# Reading a nanobody interface with ThiS, substitution by substitution

The most distinctive residue of this site is an isoleucine on a strand, a hydrophobic side chain set between an aspartate and a lysine. It belongs to the target, the thiamine biosynthesis protein ThiS from Methanosphaera. All structures and outcomes here were computed from models of the interface, and none was measured.

Target sequence: MTIKLINKKDIKDIEISENTTIADILKKEEIPIETVVVKLNGDTVTEDEKVKNGDELEIIKVIYGG

Starting nanobody: EVQLVESGGGLVQPGGSLTLSCAASGFTDNDYILAWYRQAPGKKRELVAGISVGGNTVYADSVKGRFTISRDNAKNSVYLQMNSLRAEDTAVYYCAAFDYDESNPYGYEVYWGQGTLVTVSS

Modelled complex:
């Protein structure tokens, strides 16, 4: 099962298992959850959402402290 | 101003081929992700293929082995070679650019073309 990950300047396939959440993907990619907002198929969602095969996950870095 | 202009759509028989092109203008460099999306009537827009600046590519499962995305950074263009077309490939195809900017509080500026219609019908 795979999803499309859009992060910064890159787009790639990520292998995932059934019942994988966005939080699981962020952990695997070593992305701190508190630093990002996520979009799943164009919709802003929380990191506890489960993904399906072929989903598009967009990682948006949130700038703090600037 | 940033513009994306698609071309190459048309009517084609099942099993046929088309090449879609998208010319990007108004960008100061080529440091963005380019992608093709499609939207069939009554359906949500879906990612068909994407290509990073470094040339890494992804494809929807439904088009793997039939479609090839490529980019020409010197011309700021992205292409979609579509082979073995099927009726279910009928859709409006959109070019998209994801311009990542670390100083932007939303991370990306996403630009969309106006779309080009591909109809696969006997």
């Amino acid at each position: 099962m795979t999803i499309k990950l859009i992060n910064k300047k890159d787009i790639k396939d990520i292998e995932i298992s059934e019942n994988t959440t966005i939080a699981d993907i962020l952990k695997k990619e070593e992305i701190p959850i508190e630093t990002v907002v996520v979009k799943l198929n164009g919709d802003t969602v929380t990191e506890d959402e489960k993904v399906k095969n072929g989903d598009e996950l967009e990682i948006i870095k949130v700038i703090y402290g600037g | 101003e940033v513009q994306l202009v698609e071309s190459g759509g048309g009517l084609v028989q099942p099993g046929g081929s088309l090449t879609l092109s998208c010319a990007a203008s108004g960008f100061t460099d080529n440091d963005y992700i380019l992608a093709w999306y499609r939207q069939a009537p009554g359906k949500k827009r879906e990612l068909v293929a994407g290509i990073s600046v470094g040339g890494n590519t992804v494809y929807a499962d439904s088009v793997k082995g039939r479609f090839t995305i490529s980019r020409d950074n010197a011309k700021n263009s992205v292409y979609l070679q579509m082979n073995s077309l099927r009726a279910e490939d009928t859709a409006v195809y959109y070019c998209a650019a994801f311009d990542y900017d670390e100083s932007n509080p939303y991370g990306y500026e996403v630009y969309w073309g106006q779309g080009t219609l591909v109809t696969v019908s006997s």

Numbering runs sequentially along each chain, without an antibody scheme. In the starting model, the binder's CDR1 and CDR2 lay along target Lys9 to Asp13, around that isoleucine, Ile11. CDR3 covered target Ile6 and Lys8, while the framework reached target Lys4, Asn53 and Glu56. Each step made substitutions in the best design so far.

## Step 1: G50V/S52W

In the binder's CDR2, Gly50 grazed target Ile11, and Ser52 hydrogen-bonded to target Asp10. Replacing both brought a large predicted loss. The nanobody could no longer be placed reliably. Crowding against the strand is plausible, but either substitution could have been responsible.

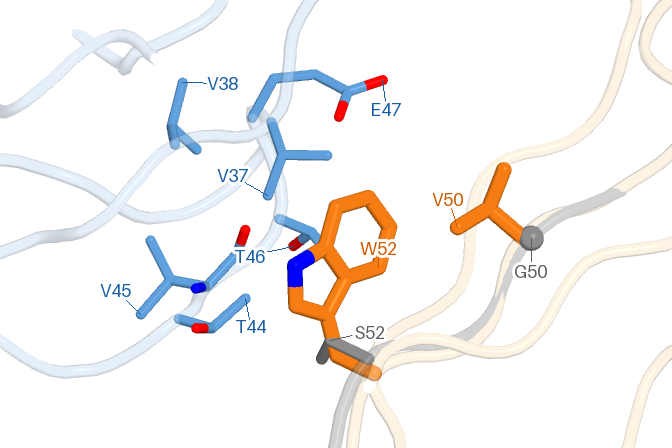
G50V/S52W with the old binder laid onto the new pose, showing old side chains in gray, new ones in orange and target residues, including Val37, Thr44 and Glu47, in blue. These views use one predicted model apiece and draw its polar contacts as dashes; only those that persist from model to model count as bonds in the text.

## Step 2: G50Y/S52T

The same binder pair, beside target Ile11 and Asp10, became tyrosine and threonine. This version scored far below the starting design and had no dependable binding geometry. Threonine keeps a hydroxyl, so its extra methyl group or the tyrosine ring may have been hard to accommodate.

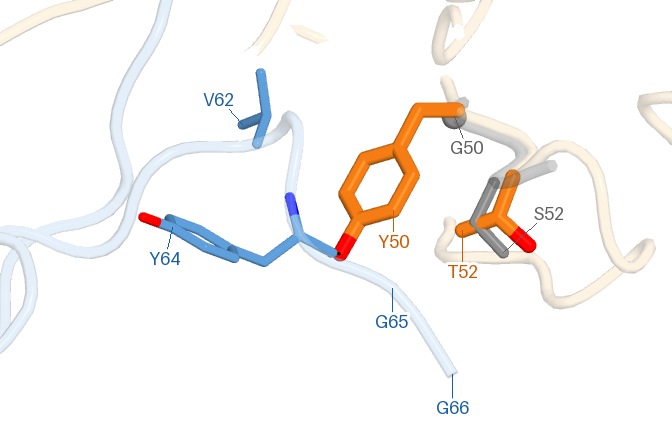
G50Y/S52T near target Val62, Tyr64, Gly65 and Gly66, with the old binder overlaid on the new pose.

## Step 3: I33L/S52R/Y100I

Binder Ile33 in CDR1 rested against target Lys9, Asp10 and Ile11, and binder Ser52 bonded to that aspartate. In CDR3, Tyr100 lay against target Lys8 and Lys9. The modelled interface deteriorated sharply when all three changed. With the placement uncertain and every CDR altered, no single cause could be identified.

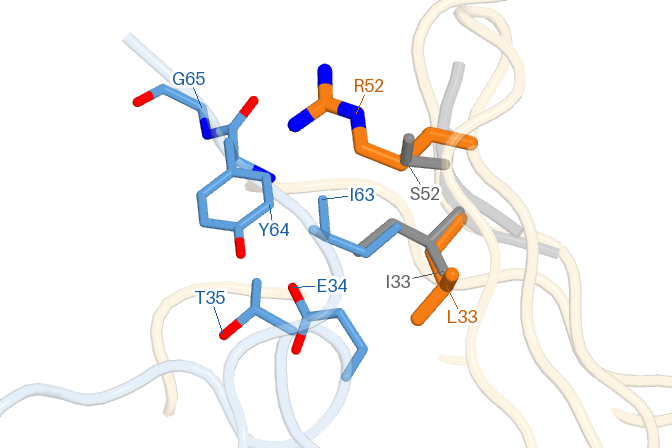
S52R and I33L near target Glu34, Thr35 and Tyr64, with the old binder superimposed on the new pose.

## Step 4: Y108N

Tyr108 in the binder's CDR3 contacted target Ile6, Lys8 and Glu58, and hydrogen-bonded to the backbone of that lysine. Asparagine gave a predicted gain and was carried forward.

Asn108 only brushed target Glu58, Ile59 and Ile60. Elsewhere, binder Pro105 gained a backbone-to-backbone hydrogen bond with target Ile63, and binder Leu47 met target Glu56, although binder Ser52 lost its bond to target Asp10. Removing the ring may have let CDR3 settle differently, outweighing the contacts surrendered.

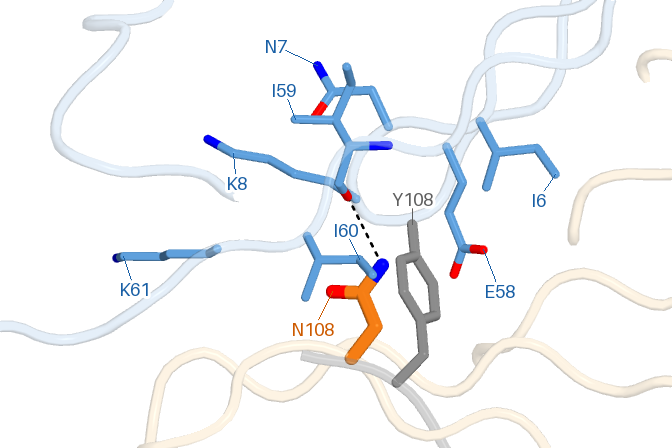
Y108N with target Ile6 to Lys8 and Glu58 to Lys61.

## Step 5: I33Y/F98K

Binder Ile33 sat against target Lys9 to Ile11, while Phe98 in CDR3 covered target Ile6 and Glu58. The double substitution scored far below the best design so far, leaving no trustworthy pose. Tyrosine may have been too large at 33, or lysine a poor cover for the target's isoleucine.

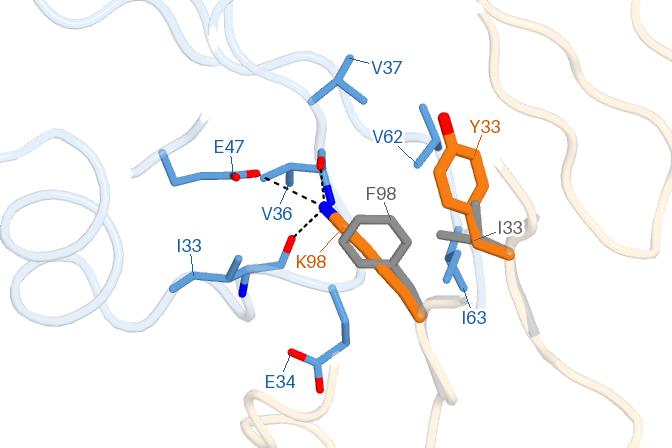
I33Y/F98K near target Glu34, Val37 and Val62, with the old binder laid onto the new pose.

## Step 6: Y106L

Tyr106 in the binder's CDR3 made only glancing contact with target Ile60 and Lys61. With leucine, the prediction was essentially unchanged, and tyrosine stayed. Leu106 skimmed the same residues, and framework Lys44 gained a hydrogen bond to the backbone of target Asn41. So light a contact probably made few demands on side-chain shape.

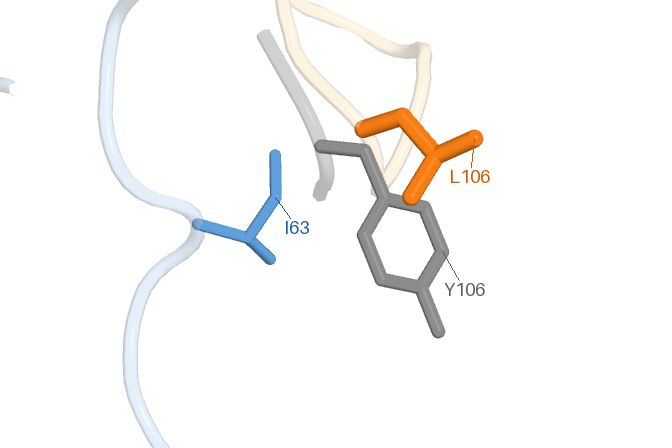
Y106L beside target Ile63.

## Step 7: N56S/N104V/V110T

Binder Asn56 in CDR2 hydrogen-bonded to the backbone of target Ile11. In CDR3, Asn104 lightly touched target Ile63, and Val110 just reached target Glu58. The modelled interface improved, and all three substitutions were kept alongside Y108N.

Ser56 grazed target Asp10 and Ile11, Val104 had no consistent partner, and Thr110 remained marginal. Binder Ser52, however, now bonded to target Asp10 and the Ile11 backbone, and binder Tyr100 reached target Lys61. The Leu47 and Pro105 contacts the binder had gained in step 4 disappeared. A shorter residue at 56 may have let Ser52 approach the strand, though its contribution was not isolated.

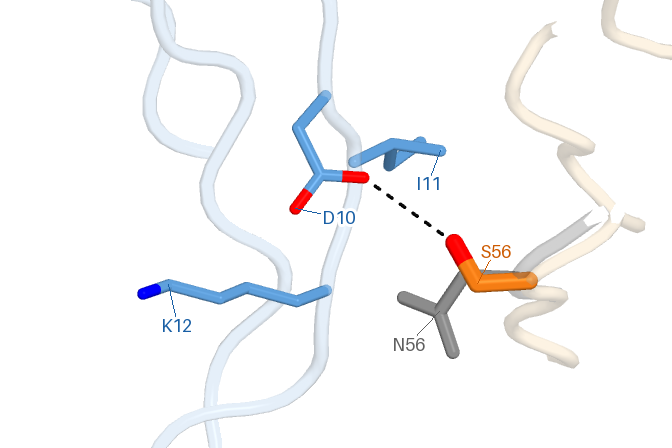
N56S beside target Asp10, Ile11 and Lys12.

## Step 8: I51V/F98V/E102R

Ile51 in the binder's CDR2 skimmed target Ile11. In CDR3, Phe98 lay against target Ile6 and Glu58, and Glu102 had no regular partner. The result was a large predicted loss.

Val51 and Arg102 were as peripheral as their predecessors, but Val98 scarcely reached the residues the ring had covered. Binder Ser52 lost its hydrogen bonds and binder Tyr106 its contact with target Val62, while binder Asn108 gained a bond to target Glu58. Poorer packing at 98 is a reasonable suspect, without excluding the other substitutions.

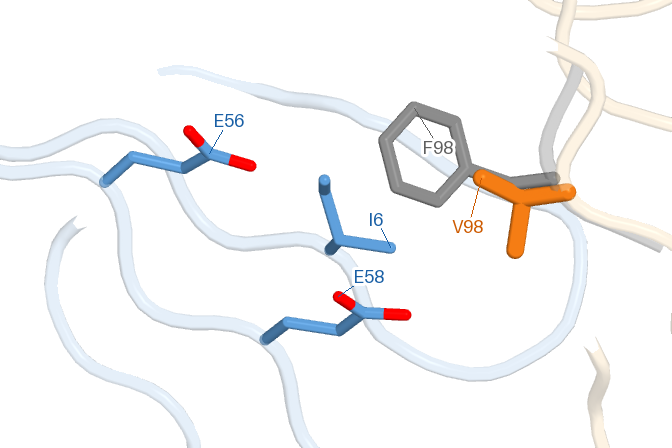
F98V with target Ile6, Glu56 and Glu58.

## Step 9: V58D

Val58 in the binder's CDR2 nestled among target Lys4, Ile11, Lys12 and Asp13. Aspartate scored far below it, and the complex could not be modelled with confidence. Despite the nearby lysines, a carboxylate here would probably have to shed water against the isoleucine while facing another negative charge.

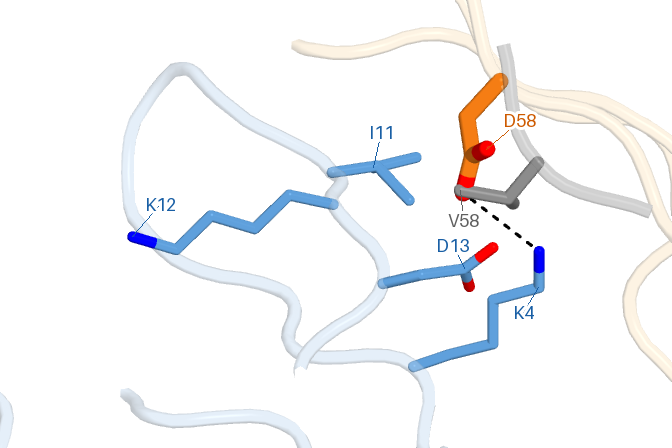
V58D among target Lys4, Ile11, Lys12 and Asp13.

## Step 10: F98Y

This substitution added a hydroxyl to binder Phe98, the ring over target Ile6 and Glu58. It scored about level with the best design so far and was not retained. Tyr98 preserved the packing and added a hydrogen bond to target Glu56. That bond may only have repaid the cost of removing water from the polar groups.

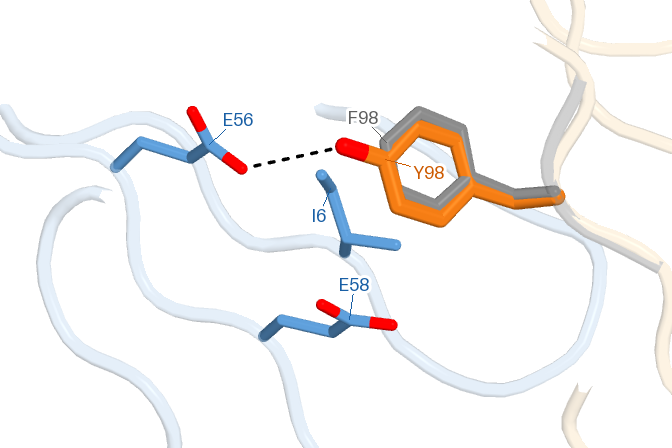
F98Y beside target Ile6, Glu56 and Glu58.

## Step 11: D31W/Y100D/Y106F

Binder Asp31 in CDR1 formed a salt bridge with target Lys9. Binder Tyr100 contacted target Lys8, Lys9 and Lys61, and binder Tyr106 leaned on target Val62. A large predicted loss followed, with no reliable placement. Losing the salt bridge, or the ring that lay against the lysines, could explain it, but the effects cannot be separated.

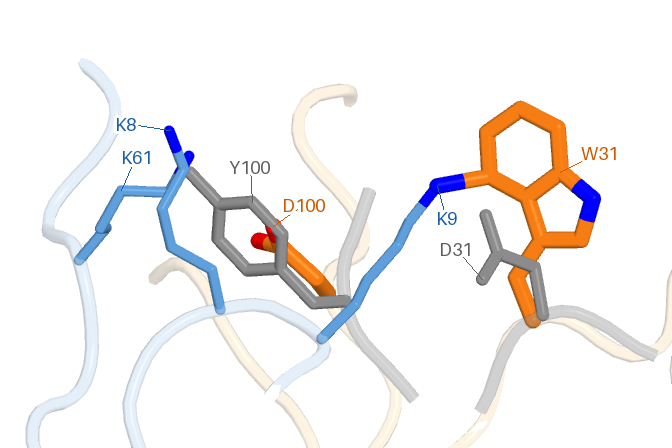
Y100D and D31W with target Lys8, Lys9 and Lys61.

## Step 12: S56K

Binder Ser56 was only in light contact with target Asp10 and Ile11. On changing it to lysine, the modelled interface deteriorated severely and the pose became uncertain. The sparse old contacts do not explain so large an effect. Perhaps a long, positive side chain fitted badly beside this lysine-rich stretch of the target.

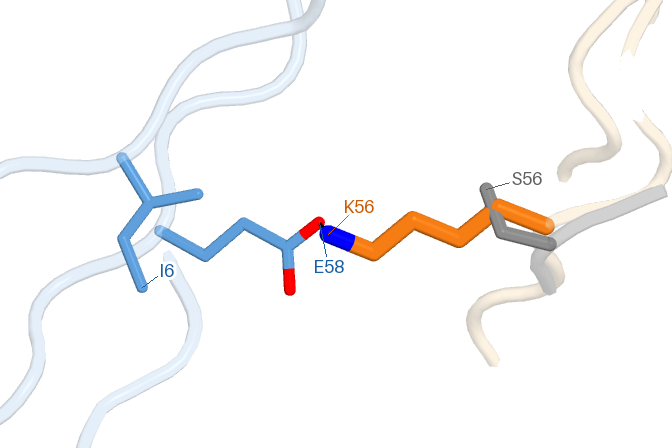
S56K near target Ile6 and Glu58, with the old binder overlaid on the new pose.

## Step 13: I33R/Y100D

Charges replaced binder Ile33, which touched target Lys9 to Ile11, and binder Tyr100, which touched target Lys8, Lys9 and Lys61. The pair scored far below the best design so far, and no convincing arrangement emerged. Although each new charge had an opposite one nearby, the lost packing may have mattered more.

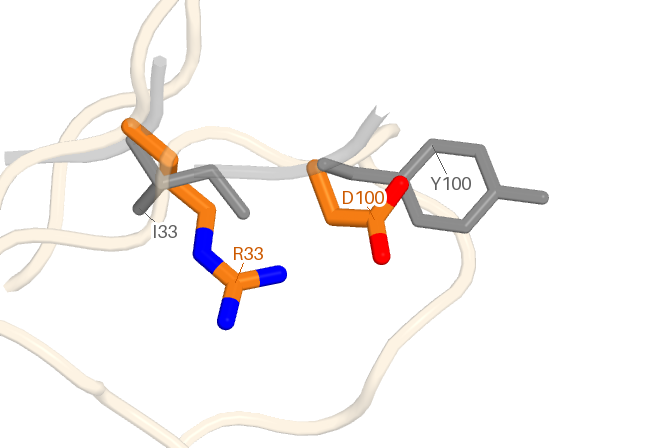
Y100D and I33R with the old binder laid onto the new pose and no target residue close enough to draw.

## Step 14: Y32N/F98H

Tyr32 in the binder's CDR1 had no persistent target contact, while binder Phe98 covered target Ile6 and Glu58. Together these substitutions produced a predicted gain, and both were carried forward.

Asn32 also lacked a steady partner, and His98 kept the packing against target Ile6 but not Glu58. Binder Ser56 took over the bond to the target's Ile11 backbone from binder Ser52, which also lost its bond to target Asp10. A smaller, polar ring may suit a hydrophobic spot bordered by glutamates, though an indirect effect of Asn32 is also possible.

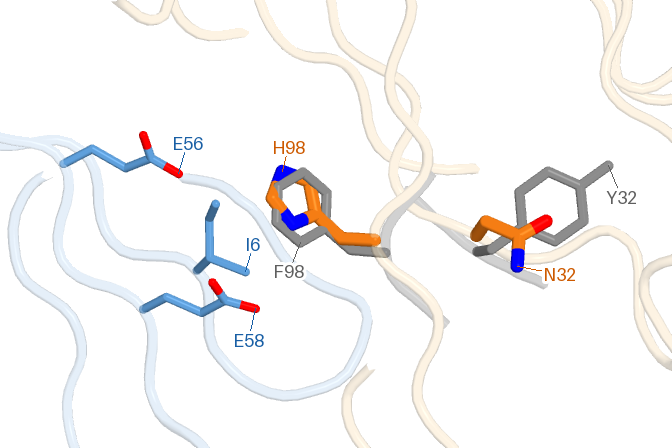
F98H and Y32N with target Ile6, Glu56 and Glu58.

## Step 15: G50M/S56M

Methionines replaced binder Gly50, which grazed target Ile11, and binder Ser56, which bonded to its backbone. The design scored below the best design so far and was dropped.

Met50 lay against target Ile6 and Ile11, and binder Met56 and Ser52 also pressed on Ile11. However, the hydrogen bond at 56 was gone, as was one from binder Asn108 to the backbone of target Lys61. The added hydrophobic contact apparently did not compensate. Since the pose survived, size at 50 alone seems insufficient to explain steps 1 and 2.

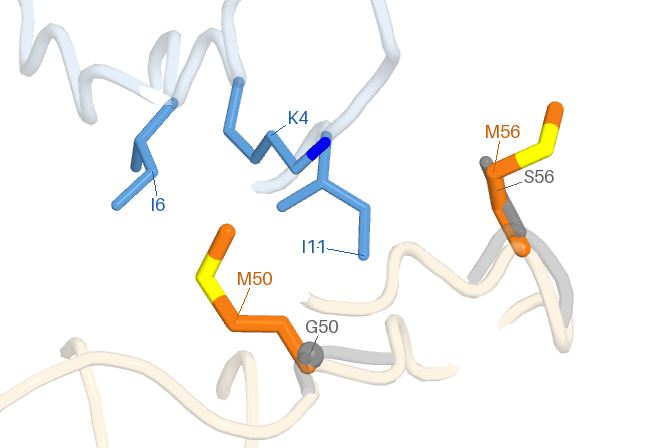
G50M/S56M with target Lys4, Ile6 and Ile11.

## Step 16: I33Y/N108I

Binder Ile33 still contacted target Lys9 to Ile11, and binder Asn108 rested on target Ile60 while bonding to the Lys61 backbone. The predicted loss was large, leaving the binding mode unresolved. Isoleucine cannot form side-chain hydrogen bonds, and I33Y also featured in the loss at step 5, so either could have contributed.

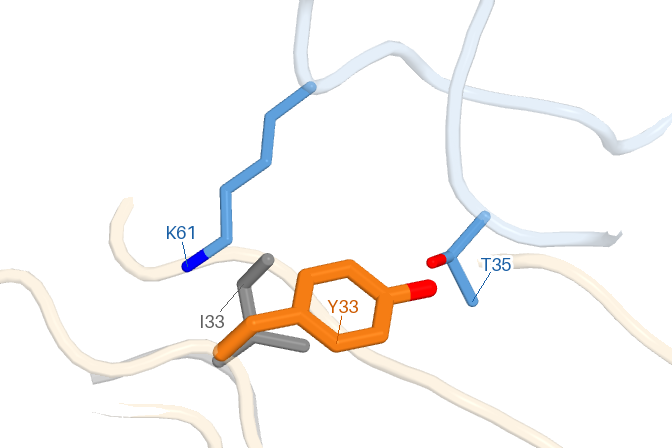
I33Y near target Thr35 and Lys61, with the old binder superimposed on the new pose.

## The final design and what the predictions favor

The best design overall came from step 14 and carried Y32N/N56S/F98H/N104V/Y108N/V110T. It scored far above the start, with moderate confidence in its predicted interface.

Final sequence: EVQLVESGGGLVQPGGSLTLSCAASGFTDNDNILAWYRQAPGKKRELVAGISVGGSTVYADSVKGRFTISRDNAKNSVYLQMNSLRAEDTAVYYCAAHDYDESVPYGNETYWGQGTLVTVSS

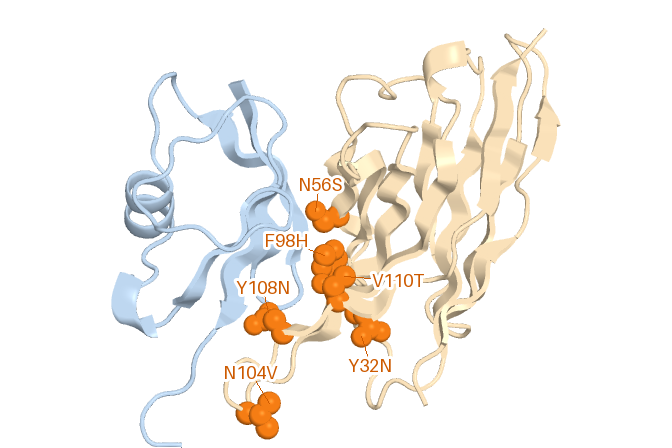
The whole final complex, with the target in pale blue, the binder in pale orange and side chains that differ from the start as orange spheres.

Around target Ile11, the predictions favor compact hydrophobic side chains at binder positions 33 and 58, with glycine at 50 and serines at 52 and 56 that can bond to the strand. The evidence is most direct for 56 and 58, since 33, 50 and 52 never changed alone.

In CDR3, they favor a ring at 98 over target Ile6, tyrosine at 100 against the target's lysines, and asparagine at 108. In the final model, Asn108 and the backbone of binder Tyr106 both bonded to the backbone of target Lys61. Binder Asp31 and Lys44 formed salt bridges with target Lys9 and Asp43, respectively. Framework Tyr37, Leu47 and Asp61 added contacts, though none was varied.

The models argue against aspartate at 58, lysine at 56 and, less directly, trading the packing at 33, 98 or 100 for charge. Although this surface is rich in charged residues, it appears to favor close nonpolar packing supported by small polar side chains that reach its backbone.